Q: The target is a GGDEF domain-containing protein from Streptomyces, with this sequence: MGDSHTHGLAVLFFALRDFKAINTRFGHDAGDGVLVEVARRLGEAVRDGDTVARYGGDEFVVLADGLDAAGAHTAAVWMQDRIHLPIPLGDQTVRMHAGVGIAWAQCGTAPADILRAARGFSS

The starting minibinder is: MKADITYIDKRKGKTYHFEAEGYLYEDGTIDIYIKTPKGLRKLPRPPRQILLLFQILFAKEKEEQQ

A model of the two together, with the target as the first chain:
């Protein structure tokens, strides 16, 4: 029982599919509501010390420290599933789908090298 | 680079929500500003996660331009 466990940084990218169609169909106020709700769900899913950011309009990134590679994958799937749950918009609901990219790296890895290791998948 | 950030401070048990802008310089340093009602105000000592966030976002932007 002497083996070390490897922990590092998980960088999880989420991109909403067809978000512009929400703005077109329901208006920008509805689109803003979707973005707020996705951010809220990711914020509930992250642990103490994690960071959630929205950038580029409809893209999100999560930094989760202290996970091994399998943990990063598990967290990404769990967060993706949360995004996929129906989103209330007034009297209606919509469903968003998100593509996810997963990068995991040991402590001290340069950001560009983290990104080169990234793997993408979608539900 | 603009981002809407949720940051969780482990020691204080607090969650922060703010809009930030990062500026990358030729020497590789990054200044981070938060938006306030009076304009942008610099974070003189940004939390490590926030600095790392912008480092990653700038690196991602650079790779997409190549």
């Amino acid at each position: 029982m002497g083996d070390s466990h490897t922990h590092g940084l998980a960088v999880l990218f989420f991109a909403l599919r067809d978000f512009k169609a929400i703005n077109t169909r329901f208006g920008h106020d509805a689109g803003d509501g979707v973005l707020v709700e996705v951010a809220r769900r990711l914020g509930e899913a992250v642990r103490d010390g994690d960071t959630v950011a929205r950038y580029g309009g409809d893209e999100f990134v999560v930094l989760a420290d202290g996970l091994d590679a399998a943990g990063a994958h598990t967290a990404a799937v769990w967060m993706q599933d949360r995004i996929h749950l129906p989103i209330p918009l007034g009297d209606q609901t919509v469903r968003m789908h998100a593509g996810v990219g997963i990068a995991w790296a040991q402590c001290g890895t340069a950001p560009a090298d983290i990104l080169r290791a990234a793997r993408g998948f979608s539900s | 680079m603009k981002a809407d950030i949720t940051y969780i401070d482990k020691r204080k048990g607090k969650t922060y929500h703010f809009e930030a802008e990062g500026y990358l310089y030729e020497d590789g340093t990054i200044d981070i500003y938060i938006k306030t009602p009076k304009g942008l105000r610099k974070l003189p000592r940004p939390p490590r996660q926030i600095l790392l966030l912008f480092q990653i976002l700038f690196a991602k932007e650079k790779e997409e331009q190549q």

A: All structures and binding effects here are computed predictions, not experimental measurements.

Q: Any binding benefit from T6D with Q49N?

A: No predicted benefit or harm, so the parent, our best design so far, stays. Position 6, on the binder's first strand, hydrogen-bonds to target V52 through its backbone, which aspartate also supplies. On the first helix, the shorter N49 keeps the bond to target G49's backbone but loses touch with target L63.

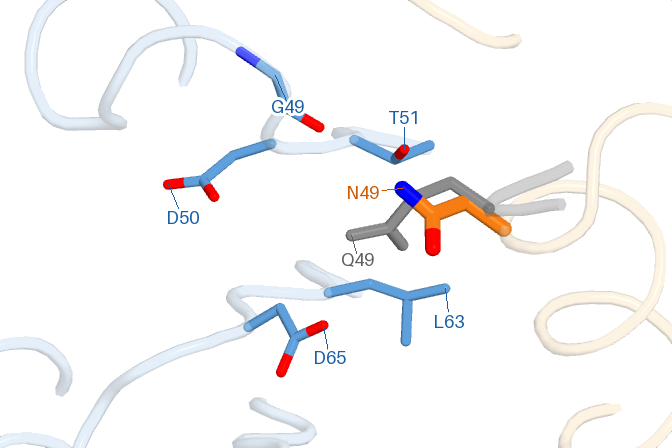
Q49N near target G49, T51 and L63, with the old side chain gray, the new one orange and target residues blue. These views use one predicted model apiece and draw its polar contacts as dashes; the description keeps to bonds found in a majority of the models.

Q: If the parent acquires L57W and E63H, which way would binding move?

A: Downward, by prediction, with no reliable bound structure. In the parent's helix, L57 rests against target Y55 and E63 against target L115. Tryptophan may be too bulky there, though histidine could share the blame.

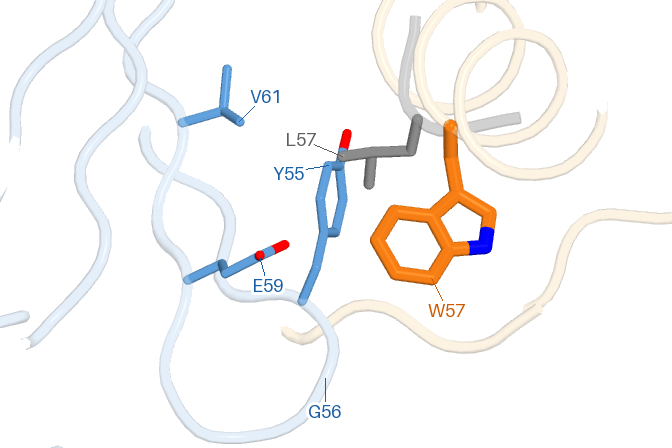
L57W beside target Y55, E59 and V61.

Q: Are L52I and L57A likely to reinforce the interaction?

A: No, they likely undermine it. Binder L52 lies against target L9 and L63, whereas I52 meets target A105 instead. A57 still reaches target Y55, but binder K60 leaves target F13. The helix seems to settle differently on the target's hydrophobic sheet.

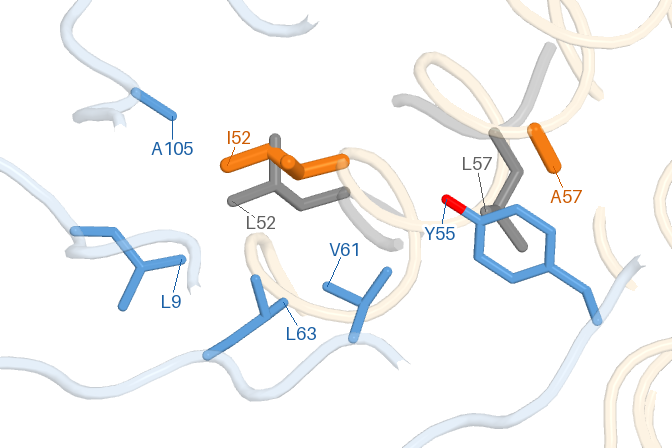
L52I and L57A with target L9, Y55, L63 and A105.

Q: Do A3P and I8L leave affinity intact?

A: Yes, predicted affinity is about level, and the parent stays. Binder position 3 only grazes the target either way. L8 retains isoleucine's backbone bonds to target G49 and D50 and adds contact with target V46 and D48, to no evident advantage.

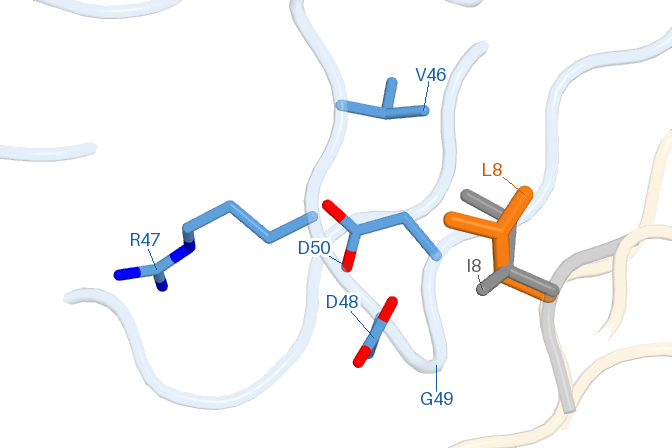
I8L along the target segment from V46 to D50.

Q: Is anything gained from L53I with L57I?

A: Nothing gained or lost in the prediction, so neither is kept. Binder I53 keeps leucine's contact with target A53 and also reaches target V61 and L63, while I57 stays against target Y55. This surface appears to tolerate aliphatic side chains of the same size.

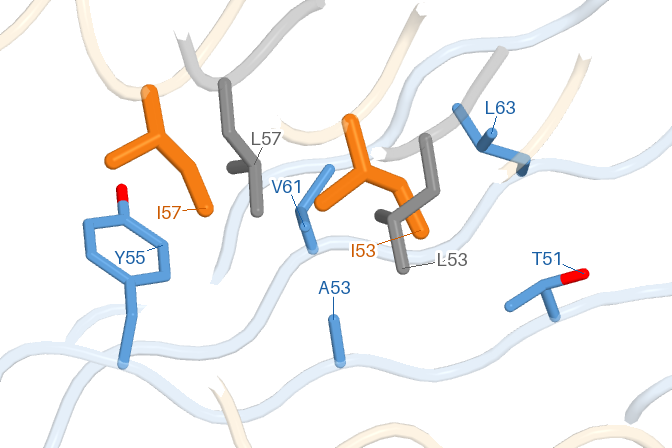
L53I and L57I facing target A53, Y55, V61 and L63.

Q: Suppose the parent takes I8M and L53F. Where does binding go?

A: Sharply downward, most likely, and no convincing complex emerges. The parent's I8 pairs with target G49 and D50, and its L53 sits against target A53. A phenyl ring might crowd the helix off the sheet, but methionine's effect cannot be separated out.

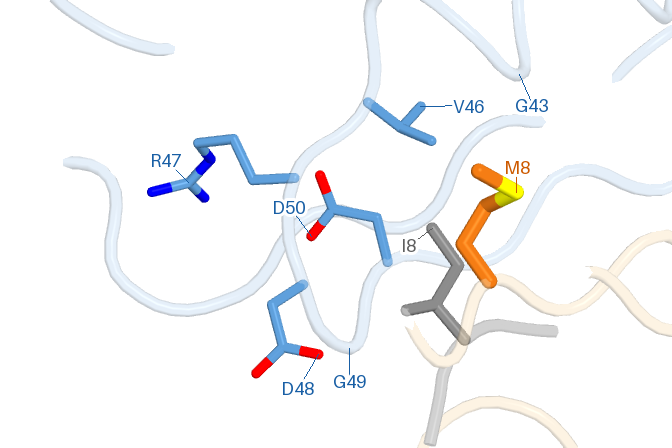
I8M near target V46, G49 and D50.

Q: Would L57S with K60R strengthen the interaction?

A: No, it is predicted to weaken, and the binder's placement becomes uncertain. Serine removes the hydrophobic side chain that meets target Y55. Arginine keeps the charge of binder K60, but its broader tip may fit less well by target F13.

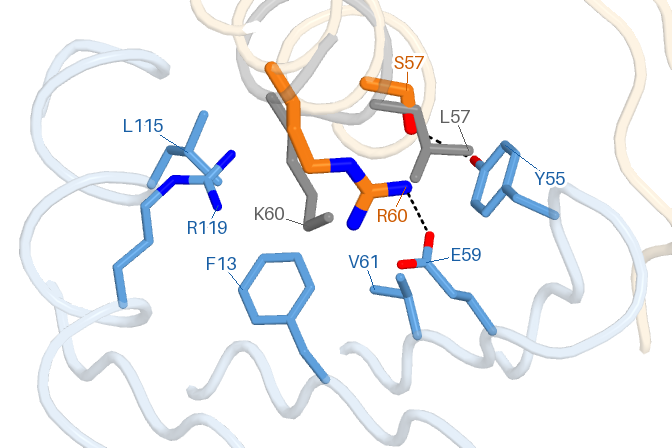
L57S and K60R near target F13, Y55 and E59.

Q: Is affinity unchanged by A3Q and L52Y?

A: No, predicted affinity rises greatly, and this becomes the parent. Binder Y52 keeps leucine's contact with target L9 and adds a hydrogen bond to the backbone of target T109. Tyrosine plausibly suits a hydrophobic patch bordered by a loop's polar backbone. Binder Q3, like the alanine before it, scarcely meets the target.

The binder's strand also slides along its partner. T6 replaces D4 in pairing with target R54, I8 replaces T6 opposite target V52, and Y7 lies against target T51 and A53. The D4 salt bridge to target R54 disappears. Neither edit is tested alone, so the gain belongs to the pair.

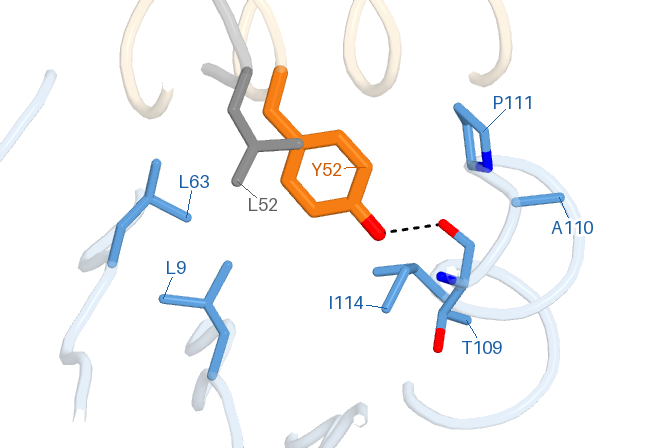
L52Y among target L9, L63, T109 and P111.

Q: Does binding benefit from I8Y and D9Q?

A: No, the pair is a predicted liability. Binder Y8 keeps isoleucine's contacts with target V52, and Q9 hydrogen-bonds to target T51, which aspartate only brushed. However, binder T6 loses its backbone bond to target R54, and K10 its bond to target G43. The larger side chains may unsettle the strand.

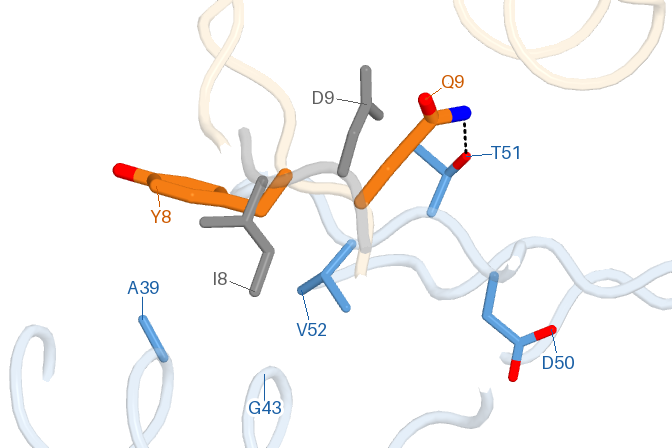
I8Y and D9Q beside target G43, T51 and V52.

Q: With I8V and K60D, which direction would binding take?

A: Steeply downward, by prediction, with no dependable binding arrangement. Valine shortens the side chain against target V52. Aspartate removes the long lysine that lies against target Y55 and L115, and puts a negative charge near target E59, which could repel it.

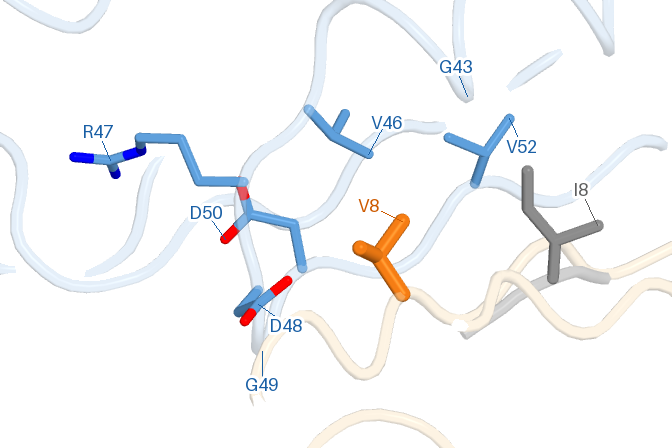
I8V, laid onto the parent's pose, near target G43, V46 and V52.

Q: Are G13Y and A59I likely to reinforce binding?

A: No, they likely undermine it badly. In a binder loop, G13 makes a backbone bond to target D48, whereas Y13 holds no lasting contact, and binder K10 loses its pairing with target G49. The loop may need glycine's flexibility. Binder I59 presses against target P111, A112 and L115, where alanine hardly reached, but this does not rescue the pair.

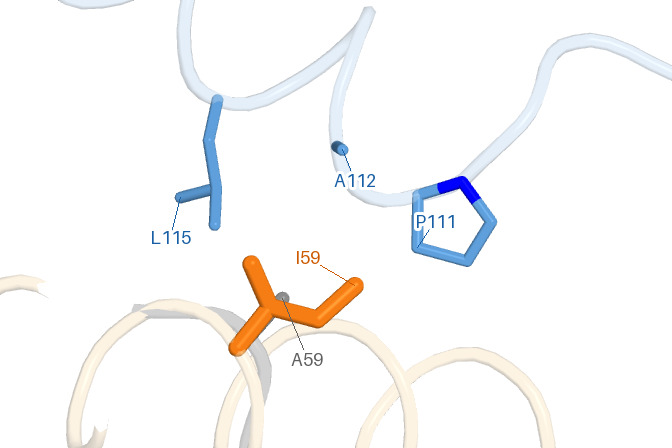
A59I against target P111, A112 and L115.

Q: Does affinity survive I8M with L57Q?

A: No, predicted affinity drops heavily, and no bound position can be trusted. Methionine replaces a branched side chain against target V52 with a flexible one, and glutamine brings a polar amide to target Y55. Either might loosen the hydrophobic fit.

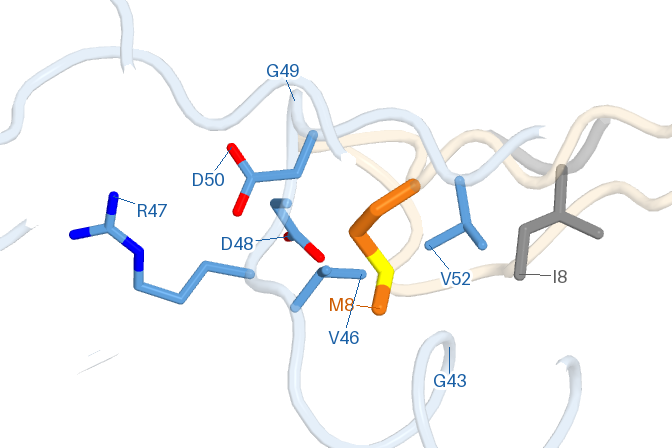
I8M, laid onto the parent's pose, near target G43, V46 and V52.

Q: Any advantage in K12R with K60L?

A: None; it is a large predicted liability, without a well-defined complex. The binder's loop residue K12 bonds to target D48 through its backbone, which arginine could in principle preserve. Leucine lacks the reach and charge of K60 beside target Y55, L115 and E59, a plausible but unproven cause.

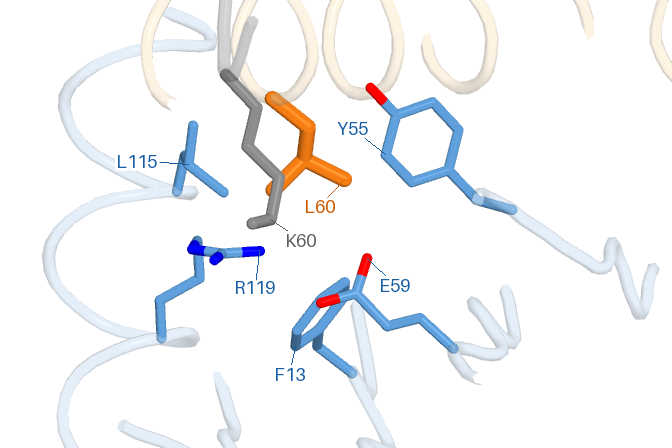
K60L near target Y55, E59 and L115.

Q: If the parent gains K10Q and A59L, how would binding respond?

A: It most likely falls a long way, and the binding mode is unresolved. Binder K10 lies along target V46 and R47 and hydrogen-bonds to the backbone of target G43, E44 and V46. Its positive tip probably suits the carbonyls at that helix end better than a neutral amide does. Leucine also adds bulk near target P111 and L115.

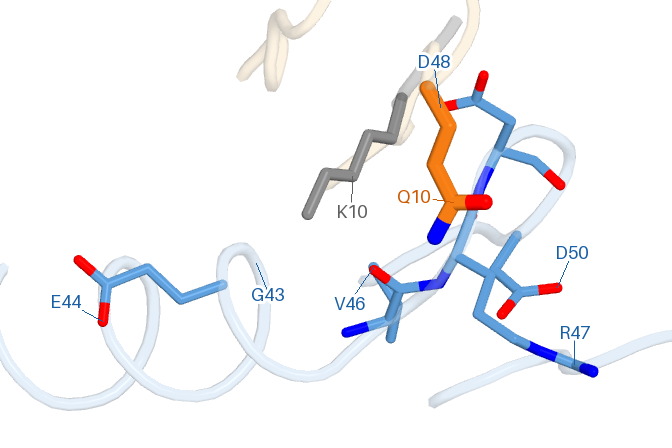
K10Q, laid onto the parent's pose, near target G43, E44, V46 and R47.

Q: Would Y7F with Q49N reinforce the interaction?

A: Yes, it is likely reinforced, and this becomes the parent. Binder F7 stays against target A53 but leaves target T51, which binder D9 now lies against. N49 keeps glutamine's hydrogen bond to target T51 while giving up target G49 and L63. Removing tyrosine's hydroxyl may let the strand settle better, but the contacts offer no clear explanation. Q49N's earlier neutral result involves another partner edit and parent, so it cannot settle the credit.

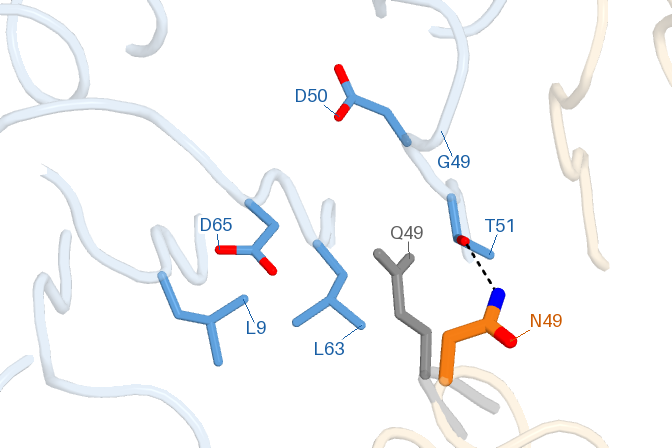
Q49N near target G49, T51 and L63.

Q: Do D4S and E63K preserve affinity?

A: No, predicted affinity drops sharply. Binder position 4 only skims target R54 and Y55 either way. Binder E63 rests against target L115 and forms a salt bridge with target R119, whereas K63 loses the bridge and nearly all that contact. Putting a positive charge by arginine is the likelier cause, though it is not isolated.

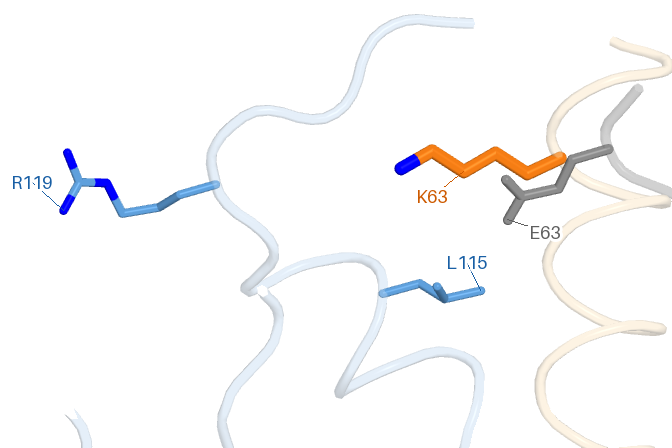
E63K beside target L115 and R119.

Q: Which design comes out best overall?

A: The one carrying A3Q, Y7F, Q49N and L52Y, predicted to bind far better than the start, with a confidently modelled interface: MKQDITFIDKRKGKTYHFEAEGYLYEDGTIDIYIKTPKGLRKLPRPPRNILYLFQILFAKEKEEQQ

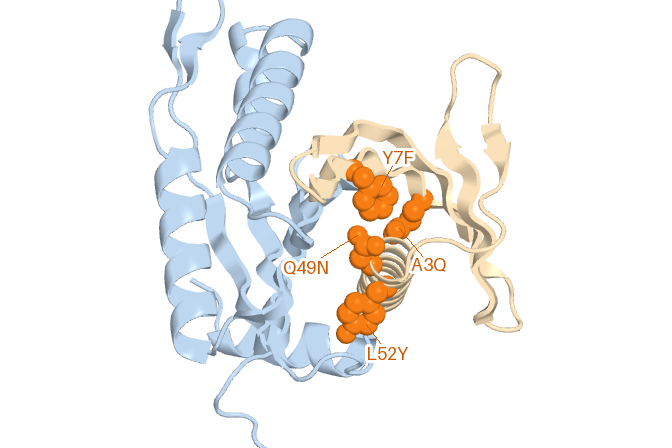
The final complex, with the target pale blue, the binder pale orange and side chains that differ from the start as orange spheres.

Q: What does this target want from a binder?

A: The predictions favor a strand paired with the target's backbone from G49 to R54, and a helix covering its hydrophobic sheet. On the binder's strand, they favor aromatic F7 over target A53, isoleucine at 8, and K10 reaching the backbone of target G43 and V46. The following loop, with G13, holds target D48.

On the binder's helix, they favor an amide at 49 for target T51, and Y52 spanning target L9 and T109. Medium aliphatic side chains at 53, 56 and 57 cover target V11, F13, Y55, V61 and L63. Binder K60 and E63 complement target E59 and R119.

They disfavor designs with bulky rings at binder 53 or 57, small or polar residues at 57, larger residues at 13 or 59, replacements for K10 or K60, or a positive charge at 63. Because every step pairs two edits, these preferences for individual positions remain inferences.